The binder covers a surface of bacterial methionine aminopeptidase made mostly of loops, where histidines, glutamates and aromatic side chains lie beside short stretches of strand. This enzyme removes the initial methionine from newly made proteins. The binder is a helical minibinder of 68 residues that meets it mainly through helix 2, helix 3 and the loop that follows.

Target sequence: MNIHIKSNVEIEKMRKSGQVLAFVLDHLKKIAKAGMTTKELDVEAEKIIRQNKMLPSFKGYNGFPASICTPINEEVVHTIPSDRRLKDGDLLTVDAGVTYEGLITDAAVIIPIGSVSKEITDFIKTAERALTEAILMVKPGNRVGDISNAIQKVIEGKGYSVVRELTGHGVGYHLHEEPTVYNYGKKGSGVSLKPGMAMAIEPIFTMGQRYIKTLKDNWNIVTKDGSLATQIEHTVLVTANGCEILTLLKS

Starting binder sequence: MKDAKAFFKEIKEEAKKRGLDTREIDFVEEAFLEIGDFSEESLKNLMNYYMFPKEHRELMLKIFEKYK

Here is the predicted structure of the unmutated complex.
Amino acid sequence: MNIHIKSNVEIEKMRKSGQVLAFVLDHLKKIAKAGMTTKELDVEAEKIIRQNKMLPSFKGYNGFPASICTPINEEVVHTIPSDRRLKDGDLLTVDAGVTYEGLITDAAVIIPIGSVSKEITDFIKTAERALTEAILMVKPGNRVGDISNAIQKVIEGKGYSVVRELTGHGVGYHLHEEPTVYNYGKKGSGVSLKPGMAMAIEPIFTMGQRYIKTLKDNWNIVTKDGSLATQIEHTVLVTANGCEILTLLKS
Amino acid sequence: MKDAKAFFKEIKEEAKKRGLDTREIDFVEEAFLEIGDFSEESLKNLMNYYMFPKEHRELMLKIFEKYK
């Protein structure tokens, strides 16, 4: 287990990265509407990131061709932005990463397009609660399993299904670092949380069954049963007394 | 699967011979063993989640045929 404890200099870089990422995702949430293409959202995100003299972490990462991922409805993760137009009632997720002087933050927001059903509204609220409860566990003395268990209890307590293959993770100079933060698990298990650890916490779950499949493009992962899926995510830093959410937009 | 640890050992050895990065293979191994679904589909989903390039995916699936 080789967990990188961030220095004060690295933490400041991650704070700056996280605030630009938070601004980008907040902006996309405000502008996304029926009739727009997911490619138009990608162009807007990349423009803002580069105007802030930062880099879109996903673009070129193992050949990924875009700055954001834009899964819709039954799409789970890694959907490439395209000429696909958003429709009234769509459940959009936007996932993005920002690199500043080598340091990465990773985050995702859920964007209901136009008028969505009560079923979708409840699904989104469950995602928000799962992330909130997970972040409450982020403090010295707790373990990764406390985060994982909190996510699982909220999601499965509503009758939804955790996608077990898809996890949170450490983040810093690499998009994926130790530790792995499963979205299910036993309270008190796993590694201890220590000040200076930075992690992406990302509940990923479905309305139906937990099973997923990868499409022919080898990027797009969808629910096997066609049920709705979503993801919500923050990058957080363990502090001496608790947690700092790096990707929460400051006023 | 007959021997998941031997499977990943062979993958990492062959990846090193080809000059392929092995760091994220360790995350796939951890997840594969944790989940306990040793199917080709599960392996594909994990490789795609970690956004593995085509060459990594082809290598891992080729070796998987020996161990399934």
């Amino acid at each position: 287990m080789n967990i990188h404890i961030k220095s004060n200099v690295e933490i400041e870089k991650m704070r700056k990265s996280g605030q630009v990422l938070a601004f980008v995702l907040d902006h996309l949430k405000k502008i996304a509407k029926a009739g727009m293409t997911t490619k138009e959202l990608d162009v807007e995100a990349e423009k803002i990131i580069r105007q802030n003299k930062m880099l879109p972490s996903f673009k070129g990462y193992n050949g990924f061709p875009a700055s954001i991922c834009t899964p819709i409805n039954e799409e789970v993760v890694h959907t490439i932005p395209s000429d696909r137009r958003l429709k009234d009632g769509d459940l959009l997720t936007v996932d993005a990463g920002v690199t500043y002087e080598g340091l990465i933050t990773d985050a995702a927001v859920i964007i209901p397009i136009g008028s969505v059903s009560k079923e979708i509204t409840d699904f989104i609220k469950t995602a928000e609660r799962a992330l909130t409860e997970a972040i409450l566990m982020v403090k010295p003395g707790n373990r990764v399993g406390d985060i994982s268990n909190a996510i699982q209890k909220v999601i499965e307590g509503k009758g939804y299904s955790v996608v077990r293959e898809l996890t949170g993770h450490g983040v810093g100079y690499h998009l994926h670092e130790e530790p792995t933060v499963y979205n299910y698990g036993k309270k008190g298990s796993g590694v201890s949380l220590k000040p200076g650890m930075a992690m992406a916490i990302e509940p990923i779950f479905t309305m139906g069954q937990r099973y997923i499949k990868t499409l022919k493009d080898n990027w797009n992962i969808v629910t096997k049963d066609g049920s709705l899926a979503t993801q919500i995510e923050h990058t957080v830093l363990v502090t001496a007394n608790g947690c700092e959410i790096l990707t929460l937009l400051k006023s | 699967m007959k021997d998941a640890k031997a499977f990943f050992k062979e993958i990492k050895e062959e990846a090193k011979k080809r000059g392929l990065d092995t760091r994220e293979i360790d995350f796939v191994e951890e997840a594969f063993l944790e989940i306990g679904d040793f199917s080709e589909e599960s392996l594909k989903n994990l490789m795609n989640y970690y956004m593995f390039p085509k060459e990594h995916r082809e290598l891992m699936l080729k070796i998987f045929e020996k161990y399934k």

Every complex here is a computed model, and every binding outcome is predicted from such models rather than measured. Each variant is made from the best design so far, called the parent sequence, and is compared with it.

## N45M

N45, on binder helix 3, rests against target I212 and hydrogen-bonds to the backbone of I212 and T214, as well as to the T214 side chain. What happens when methionine takes its place?

Result: The modelled interaction gets much weaker, and the binder can no longer be placed reliably on the target. Methionine cannot reproduce the hydrogen bonds of an amide, which probably fasten helix 3 to this strand.

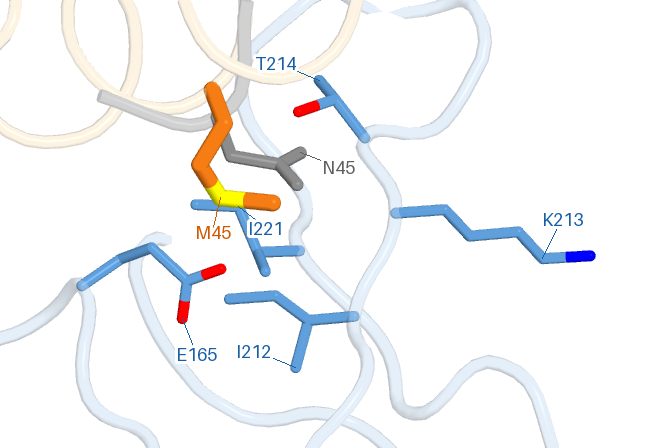
Binder change N45M is shown near target I212, K213 and T214, with the old side chain in gray, the new one in orange and target residues in blue. The close-ups each come from a single predicted structure, whose polar contacts are dashed; some don't hold up in repeat predictions, and the text doesn't count them.

## F27Q

The ring of F27, on binder helix 2, lies across target H176, E177 and E178. Would glutamine suit these polar neighbours better?

Result: This variant has a weaker modelled interaction. Q27 only grazes the same residues, and binder R23 loses its hydrogen bond to target H174, although binder I35 gains contact with target R164. Even a polar loop offers surface to pack against, and a broad ring seems to cover it better.

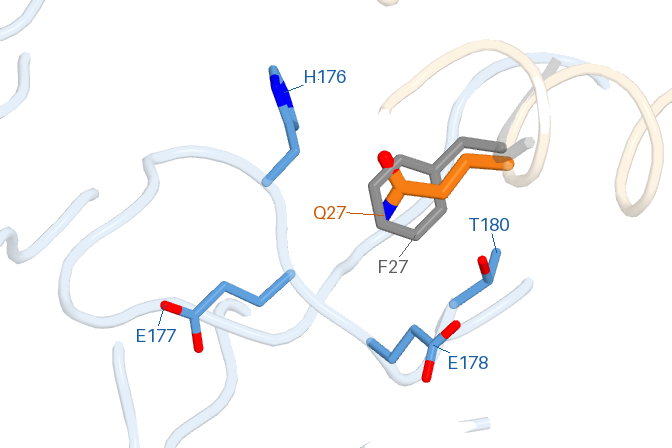
Binder change F27Q is shown with target H176, E177, E178 and T180.

## Y50M

Y50, on binder helix 3, leans against target H176. Can methionine do the same job?

Result: The modelled interaction weakens. M50 still contacts target H176, but binder N45 loses its hydrogen bond to the backbone of target T214. A flat, rigid ring may seat the helix against the histidine better than a flexible chain does.

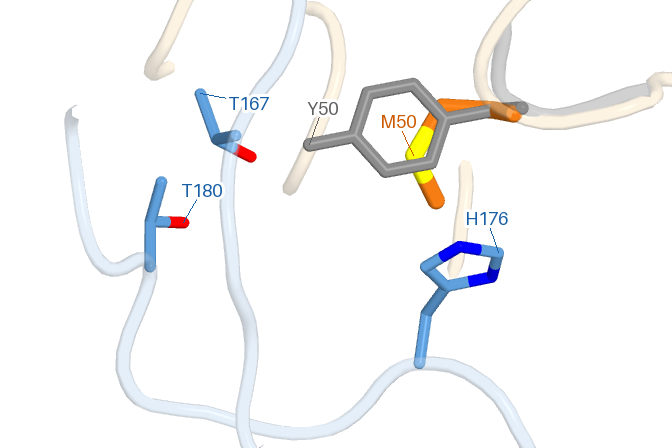
Binder change Y50M appears beside target T167, H176 and T180.

## L46S

L46, also on binder helix 3, sits against target E165. How does a small, polar serine fare beside that glutamate?

Result: With serine, the modelled interaction is weaker. S46 makes no lasting contact with the target, probably because it is too short to reach the surface that leucine covers.

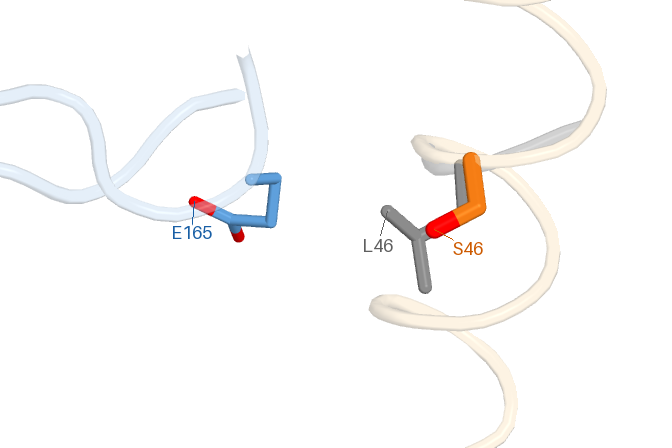
Binder change L46S is drawn with target E165.

## E41F

E41, on binder helix 3, forms a salt bridge with target K224. What follows if phenylalanine replaces it?

Result: The modelled interaction becomes far weaker, and no dependable binding arrangement emerges. Loss of the charge pair is a likely cause, though the bulky ring may also be hard to accommodate.

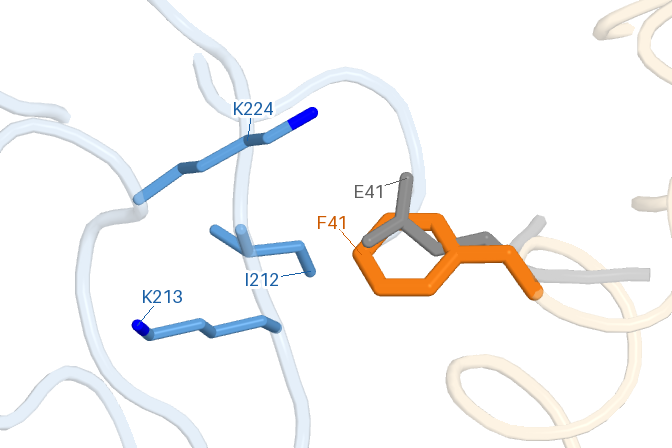
Binder change E41F is shown near target I212, K213 and K224.

## F52H

F52, in the binder loop after helix 3, only brushes target N62. Does histidine, a smaller and more polar ring, make more of this position?

Result: The change weakens the modelled interaction. H52 settles against target W219, but the backbone of binder N48 loses its hydrogen bond to target H78. The new contact may come at the price of disturbing the nearby end of the helix.

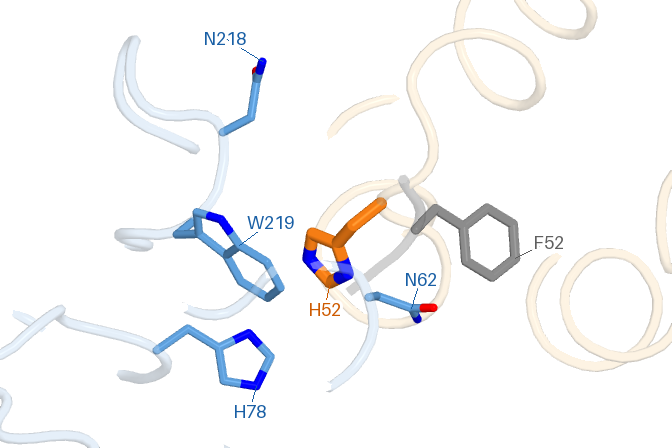
Binder change F52H appears with target N62, H78, N218 and W219.

## M51E

In the same binder loop, M51 nestles among target Y61, F64, H78 and W219, while its backbone hydrogen-bonds to target N62. How does glutamate, of similar length, do here?

Result: A much weaker modelled interaction follows, with the binder's placement left uncertain. This aromatic pocket probably offers too little compensation for stripping water from a charged group.

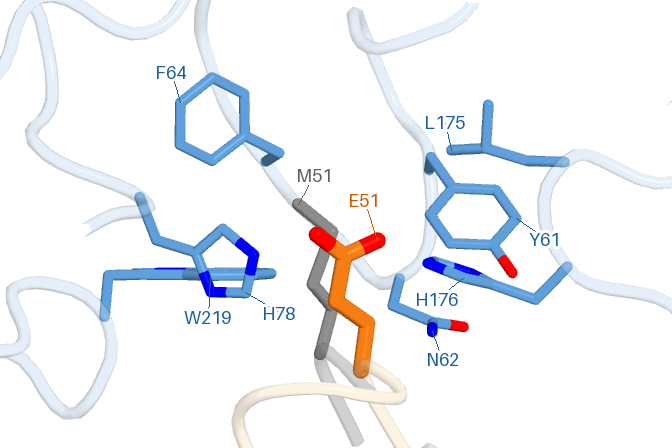
Binder change M51E is drawn among target Y61, N62, F64, H78 and W219.

## I35L

I35, on binder helix 2, contacts target E165. Does it matter if leucine moves the side chain's branch point outward?

Result: The modelled interaction stays about the same, so the parent sequence keeps I35. L35 touches target R164 as well as E165, and either aliphatic shape appears adequate.

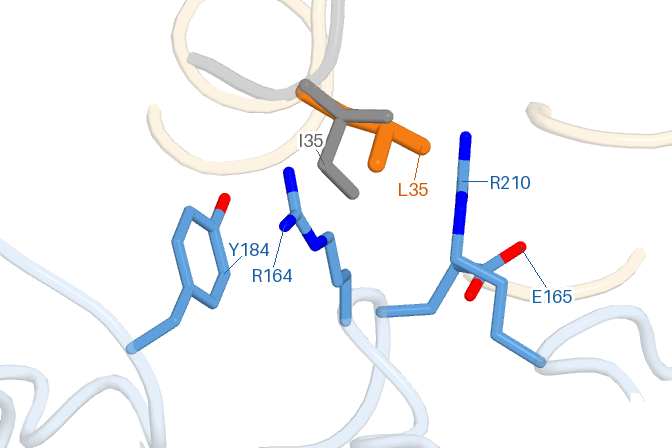
Binder change I35L is shown with target R164, E165, Y184 and R210.

## E34L

E34, its neighbour on binder helix 2, lies against target Y182. What does a nonpolar leucine do next to that ring?

Result: There is little difference in the modelled interaction, and the change is not kept. L34 contacts target Y182 and Y184, binder E30 gains packing and a hydrogen bond with Y182, and binder I35 reaches target R164. Binder R57, meanwhile, stops packing against target N218. The contacts do not explain why these gains bring no net benefit.

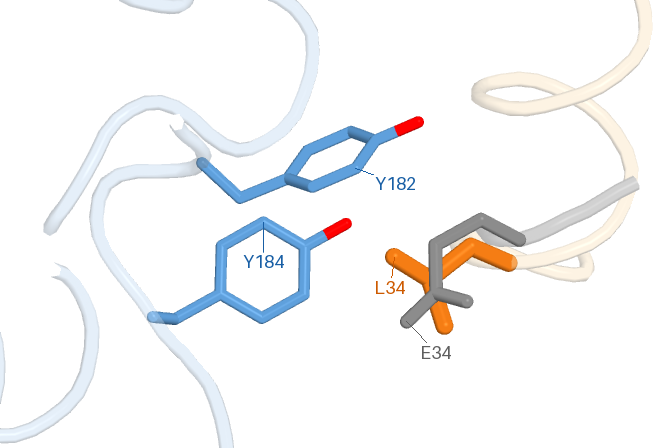
Binder change E34L appears beside target Y182 and Y184.

## Y49R

The parent sequence is still the starting design. Its Y49, on helix 3, rests on target L166 and hydrogen-bonds to the backbone of target T167. What happens with arginine in this position?

Result: The modelled interaction gets stronger, and Y49R enters the parent sequence. R49 preserves the tyrosine's contacts and adds hydrogen bonds to the side chains of target T167 and H176. Its long stem apparently supplies the packing while its guanidinium group reaches further polar partners. A positive charge may also suit this glutamate-rich region.

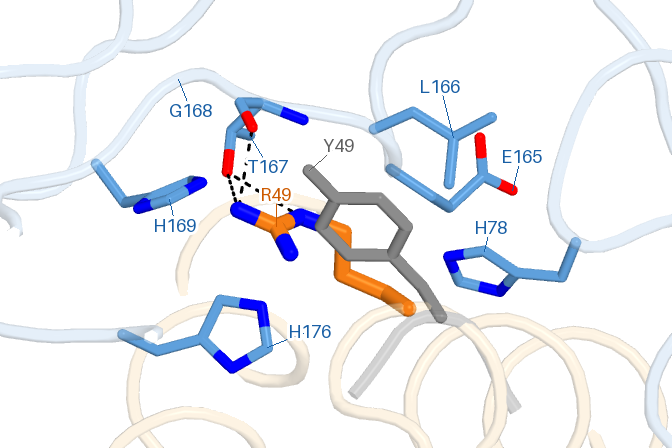
Binder change Y49R is drawn with target H78, E165, L166, T167 and H176.

## E24L

E24, on binder helix 2, hydrogen-bonds to target Y61 and H176. What is the effect of leucine, which offers a nonpolar surface instead?

Result: Leucine strengthens the modelled interaction, and the parent sequence now carries E24L/Y49R. L24 only skims target Y61 and N62, while binder M51 gains contact with target H176. The glutamate's hydrogen bonds may not repay the cost of shedding water, whereas leucine may be long enough to line the rim of the aromatic pocket and help M51 settle.

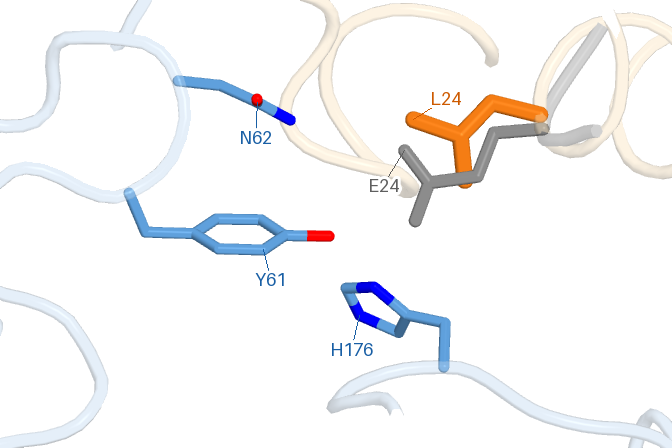
Binder change E24L is shown near target Y61, N62 and H176.

## E41R

In this parent sequence, binder E41 both packs against target K224 and forms a salt bridge with it. How does arginine, longer and positively charged, compare?

Result: The modelled interaction is far weaker. R41 puts its positive charge close to target K224, probably turning attraction into repulsion. Together with E41F, this points to a preference for a negative charge here.

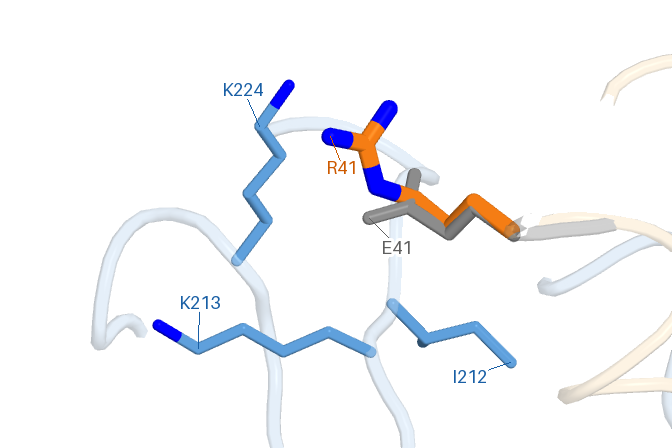
Binder change E41R appears with target I212, K213 and K224.

## A31S

A31, on binder helix 2, makes only glancing contact with target Y182. Does adding a hydroxyl, by changing it to serine, make a difference?

Result: The modelled interaction is essentially unchanged, and A31 stays. S31 touches target Y182 just as lightly, while binder N45 gains contact with target E165. The position seems too loosely engaged to distinguish these small side chains.

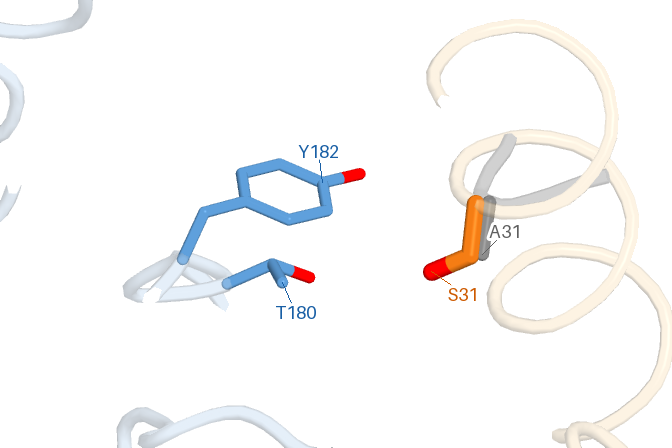
Binder change A31S is drawn beside target T180 and Y182.

## Y50I

Binder Y50 still lies against target H176. Can isoleucine, compact and hydrophobic, stand in for it?

Result: The modelled interaction weakens sharply, leaving no trustworthy placement of the binder. Since methionine also falls short, the aromatic ring probably matters. Isoleucine's short reach and its branch next to the backbone may fit this helix especially poorly.

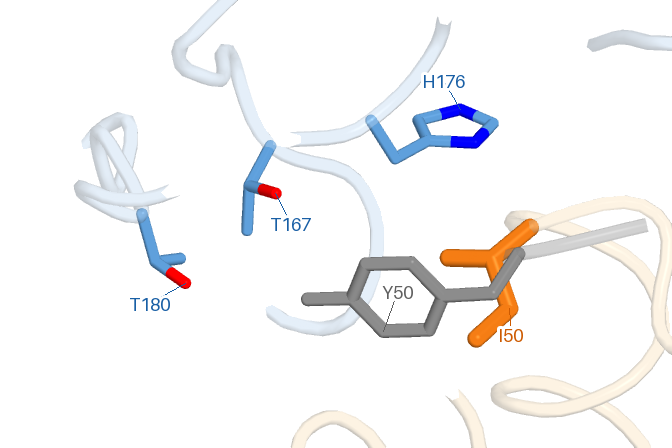
Binder change Y50I is shown with target T167, H176 and T180, with the variant laid onto the parent's pose.

## P53H

P53, in the binder loop after helix 3, contacts target N62. What happens when histidine brings a larger side chain and a freer backbone?

Result: This variant's modelled interaction is much weaker, and the binder docks differently. H53 now lies against target H176, E177, E178 and T180 and hydrogen-bonds to E178, on a patch that helix 2 covers in the parent. Proline may hold the loop in a shape that supports the original arrangement.

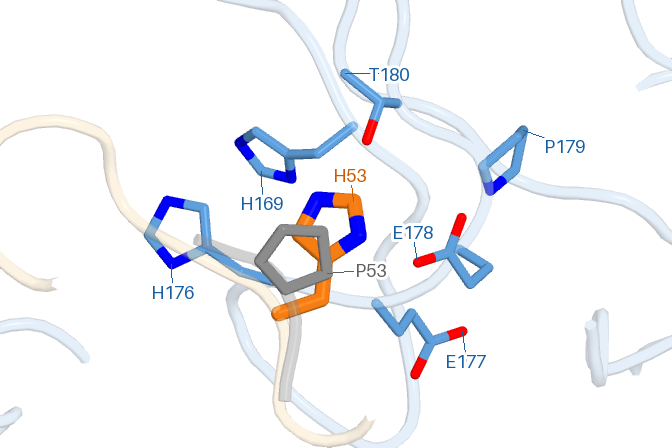
Binder change P53H appears near target H176, E177, E178 and T180, with the old binder laid onto the new pose.

## N48A

N48, on binder helix 3, packs against target T214 and I221. In the current parent, its backbone and side chain both hydrogen-bond to target H78, and its side chain also bonds to the backbone of target N218 and W219. What comes of trimming it to alanine?

Result: The modelled interaction grows stronger, and N48A is carried forward. A48 retains the backbone hydrogen bond to target H78 and the packing against T214 and I221. The side-chain hydrogen bonds disappear, as does the packing of binder E41 with target K224 and of binder M51 with target H176. These contacts do not account for the gain; alanine's preference for helices, or an easier fit in a tight space, may contribute.

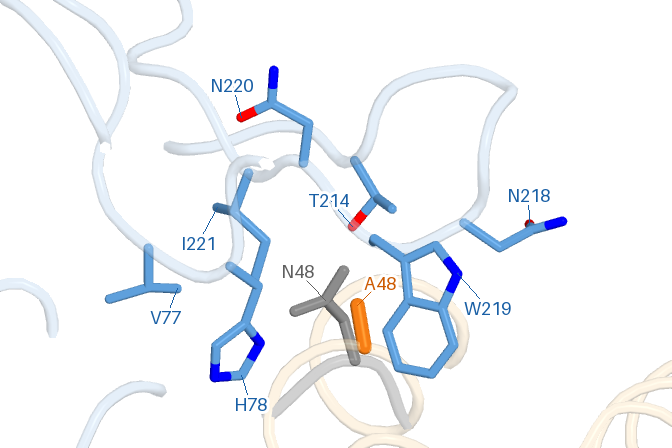
Binder change N48A is drawn among target H78, T214, N218, W219 and I221.

## L24V

Binder L24 lightly touches target Y61 and N62. Would the smaller valine serve as well?

Result: Valine gives a weaker modelled interaction, so L24 remains. V24 has no persistent contact with the target. Being nonpolar is apparently only part of leucine's advantage, and its reach or its better fit to a helix may also count.

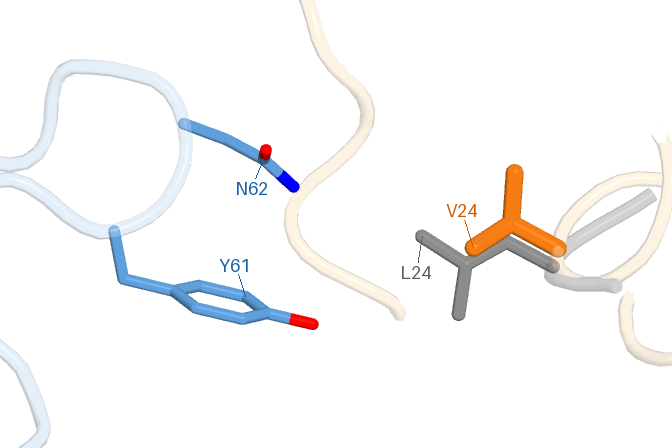
Binder change L24V is shown beside target Y61 and N62.

## What this target wants from a binder

The best design carries E24L/N48A/Y49R. Its modelled interaction is far stronger than that of the starting design, and its interface is predicted with confidence.

Final binder sequence: MKDAKAFFKEIKEEAKKRGLDTRLIDFVEEAFLEIGDFSEESLKNLMARYMFPKEHRELMLKIFEKYK

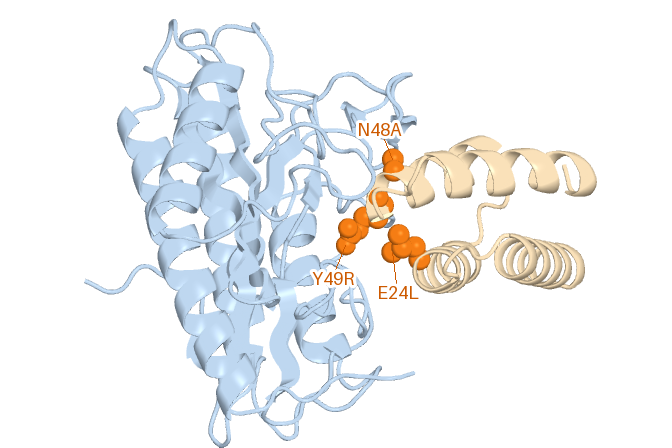
The whole final complex shows the target in pale blue and the binder in pale orange, with the side chains of E24L/N48A/Y49R as orange spheres.

The predictions favor an interface carried by binder helix 3 and the following loop. On the binder, they call for an acid at position 41 facing target K224, an asparagine at 45 to hydrogen-bond with target I212 and T214, and a nonpolar methionine at 51 among target Y61, F64, H78 and W219. Aromatic rings are preferred at binder positions 27 and 50, around target H176, along with leucine at 46 and proline at 53.

The predicted gains come from arginine at binder position 49, which combines packing with hydrogen bonds, from a small alanine at 48, and from leucine at 24. Binder positions 31, 34 and 35 tolerate the changes tried without benefiting from them.

The predictions argue against putting a charge in the aromatic pocket, facing target K224 with a positive or bulky nonpolar residue, removing the binder's hydrogen bonds at position 45, replacing its interface rings, or shortening its leucines at 24 and 46. They also favor judging a side chain by its overall fit, since added contacts can leave the modelled interaction unchanged and giving up hydrogen bonds can accompany a stronger one.